# Mutational analysis of a minibinder against NifQ

The target was the nitrogen fixation protein NifQ from a Magnetococcales bacterium.

Target sequence: MYSMVISDLFYLTQPALGLGSPNPGFVSQMLESQRQGRSAMPLRLGLAKTAFVRMIRYYRLEKKPAPGWDIPQQHPSFMPERNDLLHLLHDHRTVPHHEAQWMATIVVTACSGSDHLWSDLGLRHRDDLSRLLLHNFRTLAQRNTGDMKWKKFLYRQLWEQEGFSLCAAPSCHVCPDCPPCFGLEHPVAQ

Starting minibinder sequence: SKRLRRVMKKFLKKNLSKIGGFLALLKQLKKFLRKEGFSEEEIKNIPFEEFSELTQEVKEDEDFN

Folding the sequences together gives this model.
Amino acid sequence: MYSMVISDLFYLTQPALGLGSPNPGFVSQMLESQRQGRSAMPLRLGLAKTAFVRMIRYYRLEKKPAPGWDIPQQHPSFMPERNDLLHLLHDHRTVPHHEAQWMATIVVTACSGSDHLWSDLGLRHRDDLSRLLLHNFRTLAQRNTGDMKWKKFLYRQLWEQEGFSLCAAPSCHVCPDCPPCFGLEHPVAQ
Amino acid sequence: SKRLRRVMKKFLKKNLSKIGGFLALLKQLKKFLRKEGFSEEEIKNIPFEEFSELTQEVKEDEDFN
């Protein structure tokens, strides 16, 4: 058990490539907020124990998890869309595969919460979530040109993927988060 | 349309807990609506917010019961 974990962390902790990443900062924020009861995140941010240990060592955050992070996980909420959201994020990854898997799992876990996605994650500002998504899933995040709430944006991407219109209200003014649709009906400027 | 909303709610009551996956649910919804006589244009233009509200309504009814 322990030798496999150490071996995995060695391969994941490439010296020069990890130092400039903003991801340790995002994870540190989320862990601190969880410790303080200021987020909706479950223990280990929704990651399996082995994946959480790998992430913590990869980002050098061994001292950040609160005592008791390793207790058995409560049952996760029913979330039939989980895999659809994970695939959506994965298809747009712009970081190494393992970082994308950790961050996608964390983001999707927070989508089952009832508040703004950045708040349920335990980030300090919406801008922190925007930066997280632009770093890890750039081509997807760049589609949110209308400053739509991130959770709503993600579900609307699945809606569009299945062939439904992004803005199908009788007129654009009844679509509460829609910027003027007549100029942005399709995000064709990429 | 009020008829479209009623038919979608009927579909969701029968299928929301049975179909695993959001995209799979949407595919089955389209099939159901076609059988009920809705045009492709009517289906394509379903407001996302109306679908989301109906889904929440059906989930709340199931939790209560």
């Amino acid at each position: 058990m322990y030798s496999m974990v150490i071996s995995d962390l060695f391969y994941l902790t490439q010296p020069a490539l990890g130092l400039g990443s903003p991801n340790p900062g995002f994870v540190s924020q989320m862990l601190e907020s969880q410790r303080q009861g200021r987020s909706a995140m479950p223990l280990r941010l929704g990651l399996a124990k082995t994946a959480f240990v790998r992430m913590i060592r990869y980002y050098r955050l061994e001292k950040k998890p609160a005592p008791g992070w390793d207790i058995p996980q409560q049952h996760p909420s029913f979330m039939p869309e989980r895999n659809d959201l994970l695939h959506l994020l994965h298809d747009h990854r712009t970081v190494p595969h393992h970082e994308a898997q950790w961050m996608a799992t964390i983001v999707v876990t927070a989508c089952s919460g009832s508040d703004h996605l950045w708040s349920d994650l335990g980030l300090r500002h919406r801008d922190d979530l925007s930066r997280l998504l632009l770093h890890n899933f750039r081509t997807l995040a760049q589609r949110n040109t209308g400053d739509m709430k991130w959770k709503k944006f993600l579900y609307r991407q699945l809606w569009e993927q299945e062939g439904f219109s992004l803005c199908a209200a009788p007129s654009c003014h009844v679509c509460p988060d829609c910027p003027p649709c007549f100029g942005l009906e399709h995000p064709v400027a990429q | 349309s009020k008829r479209l909303r009623r038919v979608m709610k009927k579909f969701l009551k029968k299928n929301l807990s049975k179909i695993g996956g959001f995209l799979a649910l949407l595919k089955q919804l389209k099939k159901f609506l076609r059988k009920e006589g809705f045009s492709e244009e009517e289906i394509k233009n379903i407001p996302f917010e109306e679908f989301s509200e109906l889904t929440q309504e059906v989930k709340e009814d199931e939790d209560f019961n």

All structures and effects on binding described here came from a prediction model, not from measurement.

## The binder's first loop and third helix

Round 1 introduced G20N/N45F, which improved predicted engagement of the target. Loop position 20 had made no steady contact as glycine, and as asparagine it grazed the target's P80. In helix 3, N45 had only brushed target residues S165 and A168, whereas F45 lay against both and reached A169. An aromatic ring plausibly covered these small residues better than a short amide. Both mutations entered the working design.

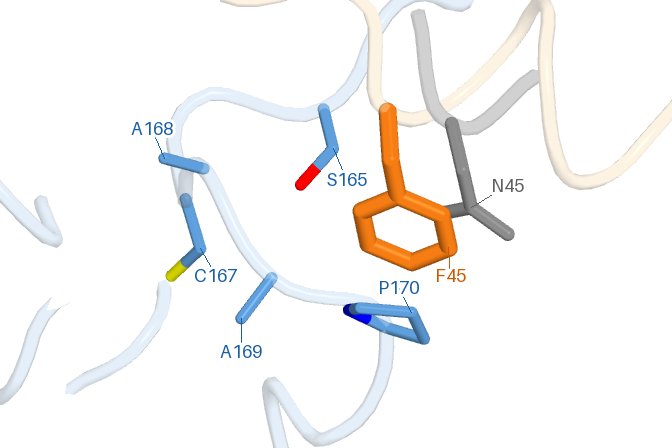
N45F beside target residues S165 and C167 to P170, with the old side chain in gray, the new one in orange and the target in blue. Only one of the repeated predictions is pictured each time, with dashes for its possible hydrogen bonds; the description keeps to bonds found in a majority of the models.

## The helices facing the target's L158 and W159

In round 2, N20R/L23Y/K44R/F48K was predicted to make the binder much worse at holding the target. The variant could not be placed reliably, leaving only the old contacts as a guide. The binder's L23 had rested against target residues D84 and L158, and its F48 against Y155, R156 and W159. Replacing that ring with a positive charge near R156 was one plausible cause among four changes.

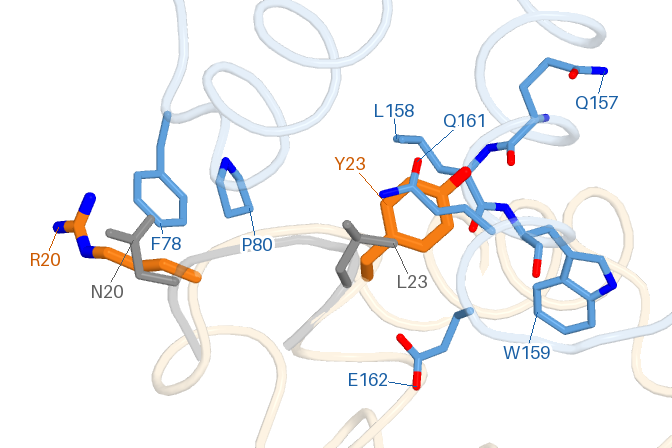
L23Y and N20R laid onto the earlier design's pose, near target residues F78, P80, L158, Q161 and E162.

By the model's reckoning, the F22D/E41W variant of round 3 was a far weaker binder, and its position was uncertain. The binder's E41 had no steady contact, but F22 had leaned on the target's E81 and L158 and formed a backbone hydrogen bond with D84. Aspartate would remove the ring and bring negative charge close to two acids, making F22D the likelier culprit.

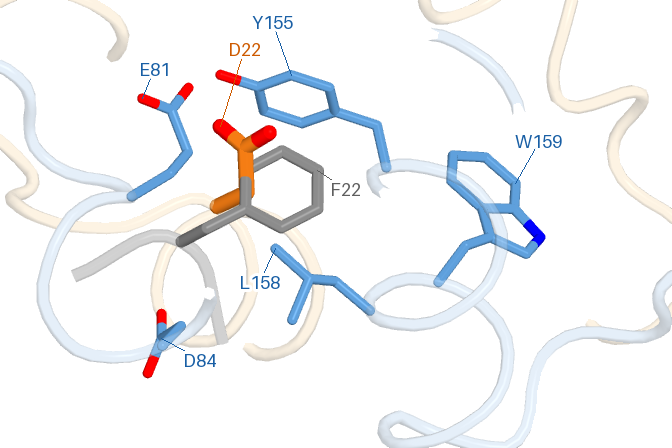
F22D among target residues E81, D84, Y155, L158 and W159.

In round 4, the E49L/F51Y variant was predicted to bind more weakly than the working design. The binder's E49 had formed a salt bridge with the target's K152. Leucine instead met P180 and made a backbone hydrogen bond with D177, while Y51 kept the phenylalanine's contact with the target's W159. The new contacts apparently did not repay the lost charge pair, although the added hydroxyl may also have mattered.

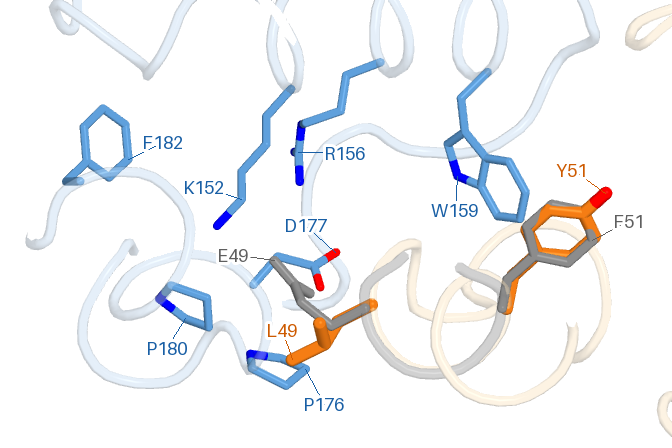
E49L and F51Y with target residues K152, R156, W159, D177 and P180.

The affinity computed for S17W/L26Y in round 5 trailed far behind that of the working design, and no dependable complex emerged. The binder's S17 had only skimmed the target's F78, whereas L26 had nestled against W159, E162 and F164. Both mutations added bulk, and tyrosine may have been too large for a site that leucine already filled.

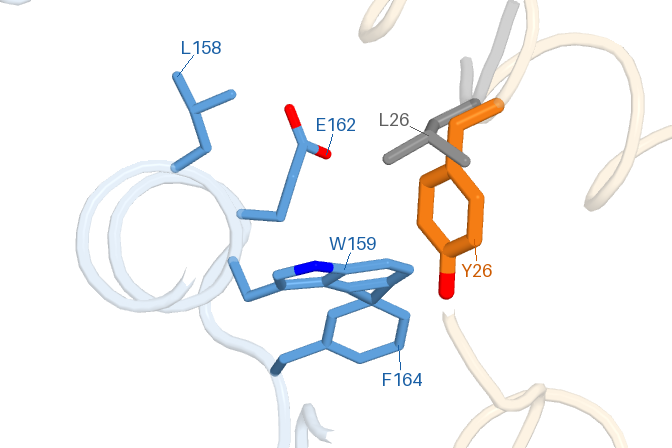
L26Y facing target residues L158, W159, E162 and F164.

## The target's loops around P80 and S165

The N20P/F45K change of round 6 was expected to hurt binding severely. Proline kept the marginal contact with the target's P80, but lysine lost the ring's contacts with A168 and A169 and only grazed S165. A new contact between the binder's F22 and the target's D84 did not compensate. The result suggested a need for nonpolar surface at position 45, though proline may also have strained the binder's loop.

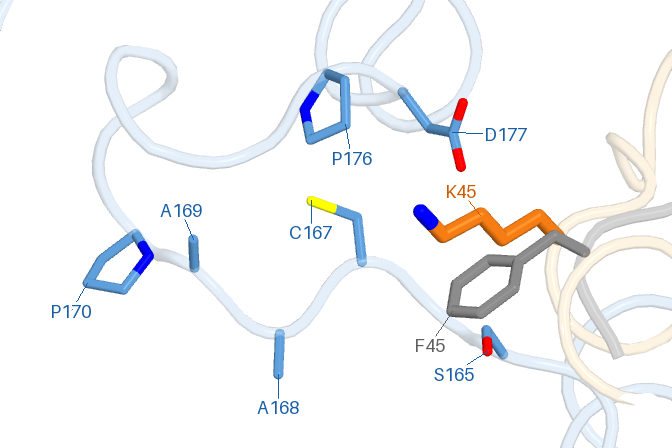
F45K beside target residues S165, C167, A168, A169 and P170.

## Side chains along the target's K152 to E162 stretch

Round 7 tested L23K/F48Y, and predicted engagement improved. Lysine preserved the contact and backbone hydrogen bond with the target's D84, gave up L158 and gained a hydrogen bond to Q161. A long side chain with a positive tip seemed suited to this polar, acidic edge. Tyrosine retained the phenylalanine's contacts with target residues Y155, R156 and W159. The two contributions could not be separated, and both mutations were carried forward.

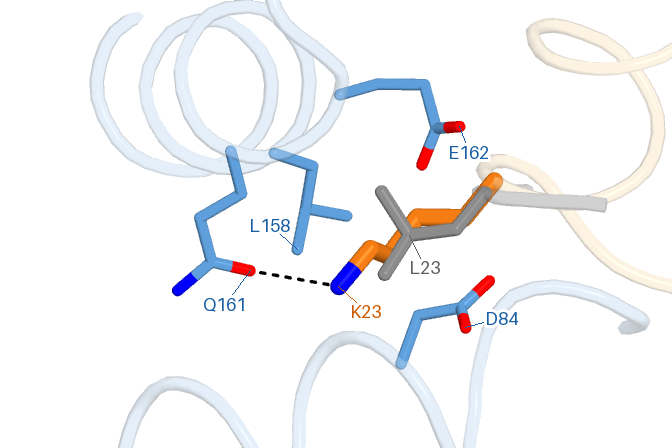
L23K among target residues D84, L158, Q161 and E162.

According to the prediction, I43E/Y48R in round 8 greatly weakened the binder's hold, leaving no trustworthy arrangement of the two chains. The binder's I43 had lightly touched the target's F164, a poor neighbour for an acid. As in round 2, position 48 had exchanged a ring for a positive charge, which the target's K152 and R156 would probably repel.

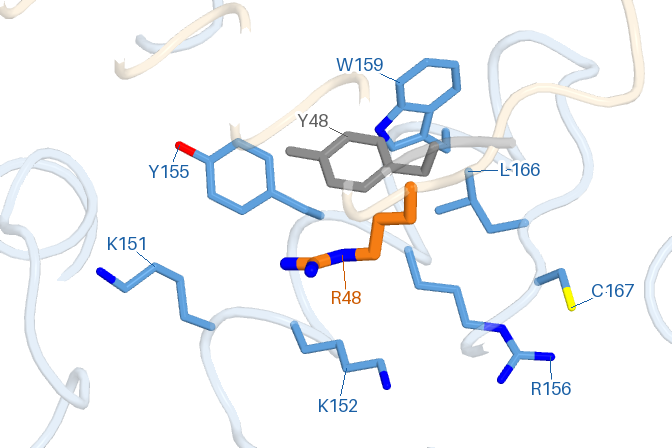
Y48R near target residues K152, Y155, R156 and W159.

The model judged the L26M/E49R variant of round 9 a much weaker binder and could not settle its placement. The binder's E49 had formed salt bridges with the target's K152 and R156, so arginine would turn attraction into repulsion. Methionine was the milder change, but it may have fitted the target's W159 and F164 less snugly than branched leucine.

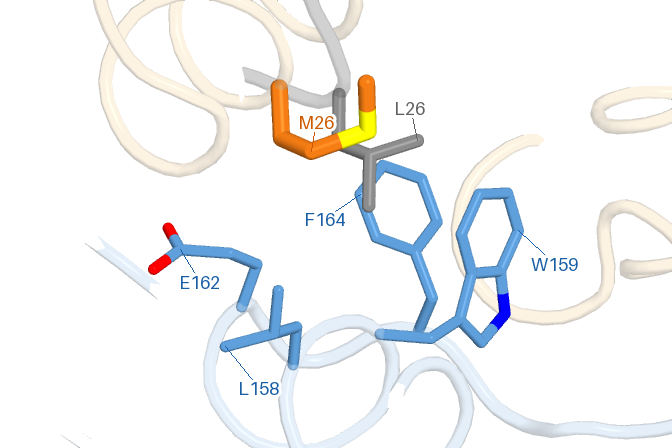
L26M against target residues L158, W159, E162 and F164.

In round 10, L29Y/Y48W also fell far below the working design in predicted binding, with no reliable pose. Tryptophan kept position 48 aromatic, but may have been too broad for the site formed by the target's Y155, R156 and W159. Alternatively, since the binder's L29 had no steady target contact, tyrosine there may have disturbed the binder's own fold.

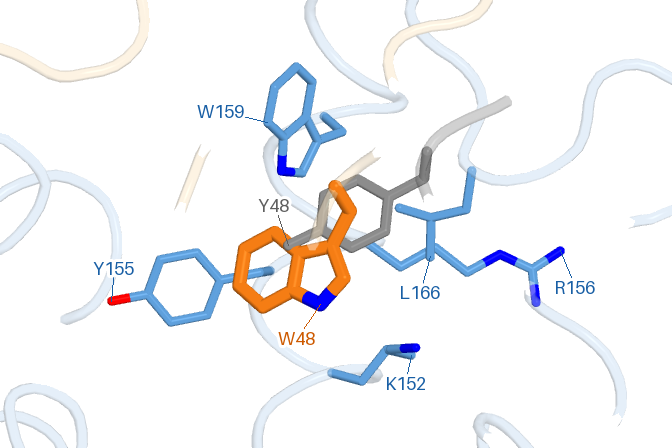
Y48W beside target residues K152, Y155, R156 and W159.

The modelled affinity of F22G/K30H in round 11 was far lower, and the interface was left undefined. Glycine removed a ring that had contacted the target's E81, Y155 and L158, and could have loosened helix 2. The binder's K30 had engaged the target's E162 through a salt bridge and a hydrogen bond to its backbone, and had also touched F164. Histidine, shorter and mostly uncharged, was unlikely to reproduce this.

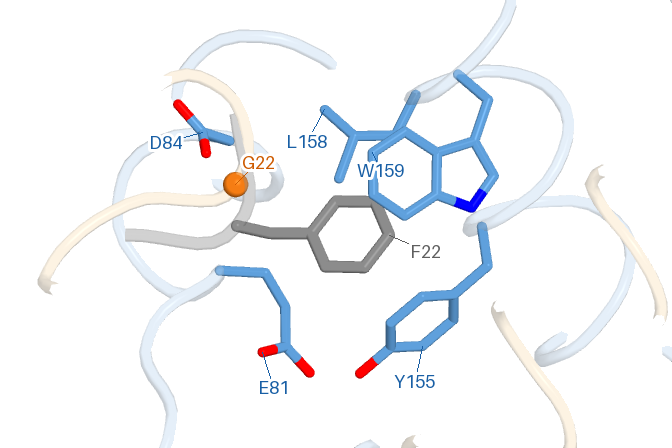
F22G among target residues E81, D84, Y155, L158 and W159.

Round 12 brought L26R/F45P, which was predicted to harm binding greatly and gave no credible complex. Arginine would have pushed a charge between the target's W159 and F164, even with E162 nearby. Proline removed the ring that had covered target residues S165, A169 and P170, and may have distorted the binder's helix 3.

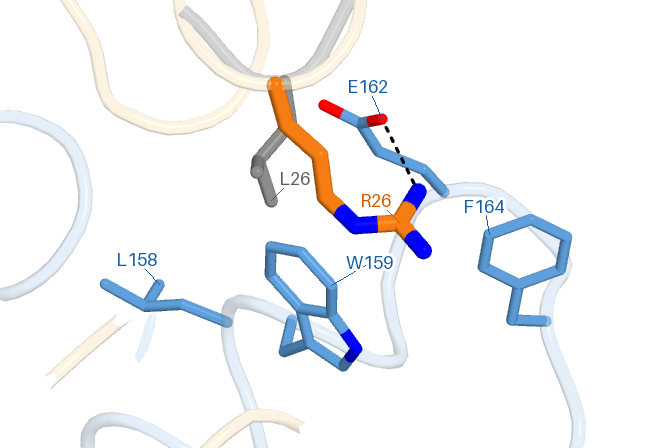
L26R facing target residues L158, W159, E162 and F164.

## The target's P80 and the S165 to P170 loop

With N20D/F45K in round 13, predicted engagement was sharply reduced. The binder's N20 had by then rested against the target's P80, which aspartate only brushed. K45 made no steady contact where phenylalanine had covered the target's S165, A169 and P170. This echoed round 6 and strengthened the case for a ring at position 45, although position 20 had changed both times.

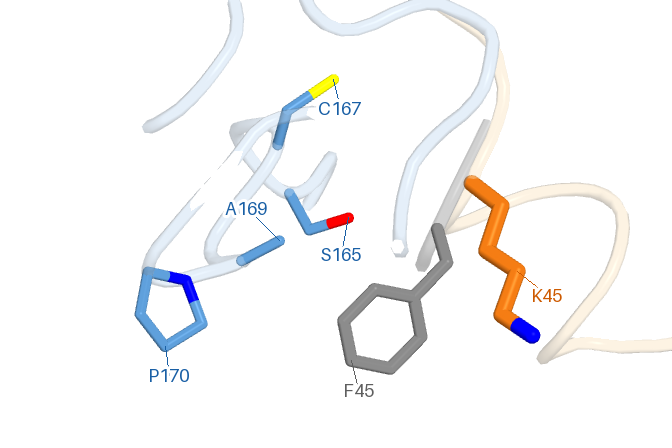
F45K with target residues S165, C167, A169 and P170.

## Around the target's Y155 and E162

According to the prediction, E36D/Y48L in round 14 left the binder much worse at holding the target. Binder position 36 had no steady contact before or after. Leucine at position 48 kept the target's W159 but lost Y155 and R156. The binder's F22 also lost Y155, while F45 gained A168. Hydrophobicity alone therefore seemed insufficient at position 48, where a flat ring had spanned more of the site.

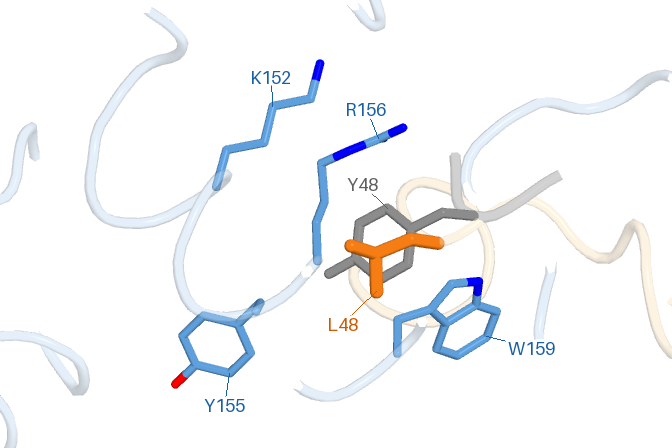
Y48L near target residues K152, Y155, R156 and W159.

By the model's reckoning, the F22I/K23V variant of round 15 was far weaker and could not be positioned with confidence. Isoleucine probably lacked the ring's reach toward the target's Y155 and L158, and valine could not make lysine's hydrogen bond to Q161. Adjacent beta-branched residues may also have destabilized the start of the binder's helix 2.

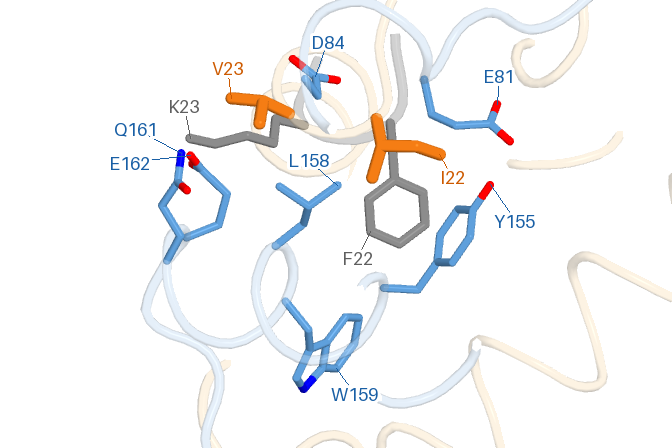
F22I and K23V with target residues E81, D84, Y155, L158, Q161 and E162.

In round 16, the I19V/K27R/E50L/S52E variant was predicted to bind more strongly than the working design. The binder's K27 had simply lain against the target's E162, whereas R27 added a salt bridge. V19 and E52 made faint new contacts with the target's P80 and K152, respectively, and position 50 remained without a steady contact. The salt bridge offered the clearest explanation, but was not tested alone. All four mutations were retained.

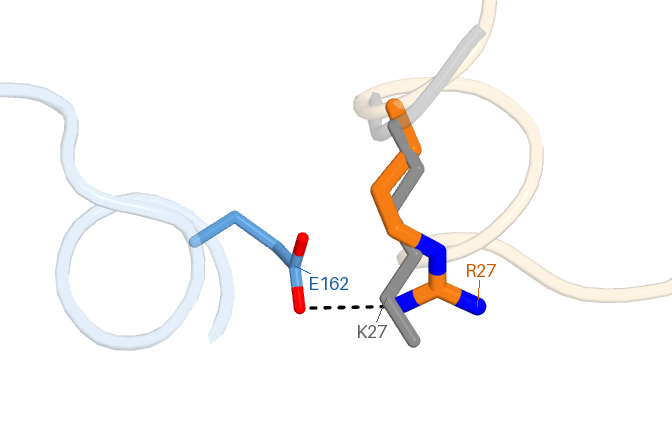
K27R beside the target's E162.

## What the predictions favor against NifQ

The best design combined the mutations of rounds 1, 7 and 16. It was predicted to bind far better than the starting sequence, through a confidently modelled interface.

Final minibinder sequence: SKRLRRVMKKFLKKNLSKVNGFKALLRQLKKFLRKEGFSEEEIKFIPYELFEELTQEVKEDEDFN

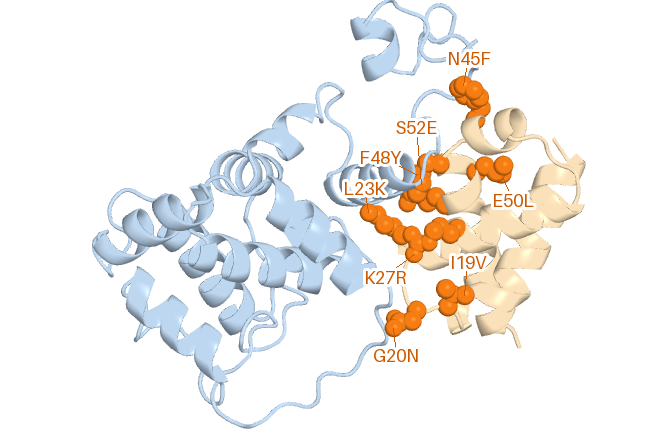
The whole final complex, with the target in pale blue, the binder in pale orange and the side chains that differ from the start as orange spheres.

The predictions favored a nonpolar centre, with the binder's L26, I46, Y48 and F51 gathered around the target's W159, and F22 covering Y155 and L158. The preferred side chains were phenylalanine at binder position 22, leucine at 26, and tyrosine or phenylalanine at 48. Phenylalanine was also favored at 45, against the target's S165 loop. Backbone hydrogen bonds joined the binder's G21 and K44 to the target's P80 and S165, respectively.

Around this centre, complementary charges were favored. The binder's K23, R27 and K30 lined the target's acidic edge at D84 and E162, while its E49 paired with the target's K152 and R156.

Because mutations were always tested in combination, the cautions remain inferences. The predictions argued against charges at binder positions 22, 26, 45 and 48, against removing the rings at 22, 45 and 48, against enlarging 26 or placing tryptophan at 48, and against giving up the acid at 49.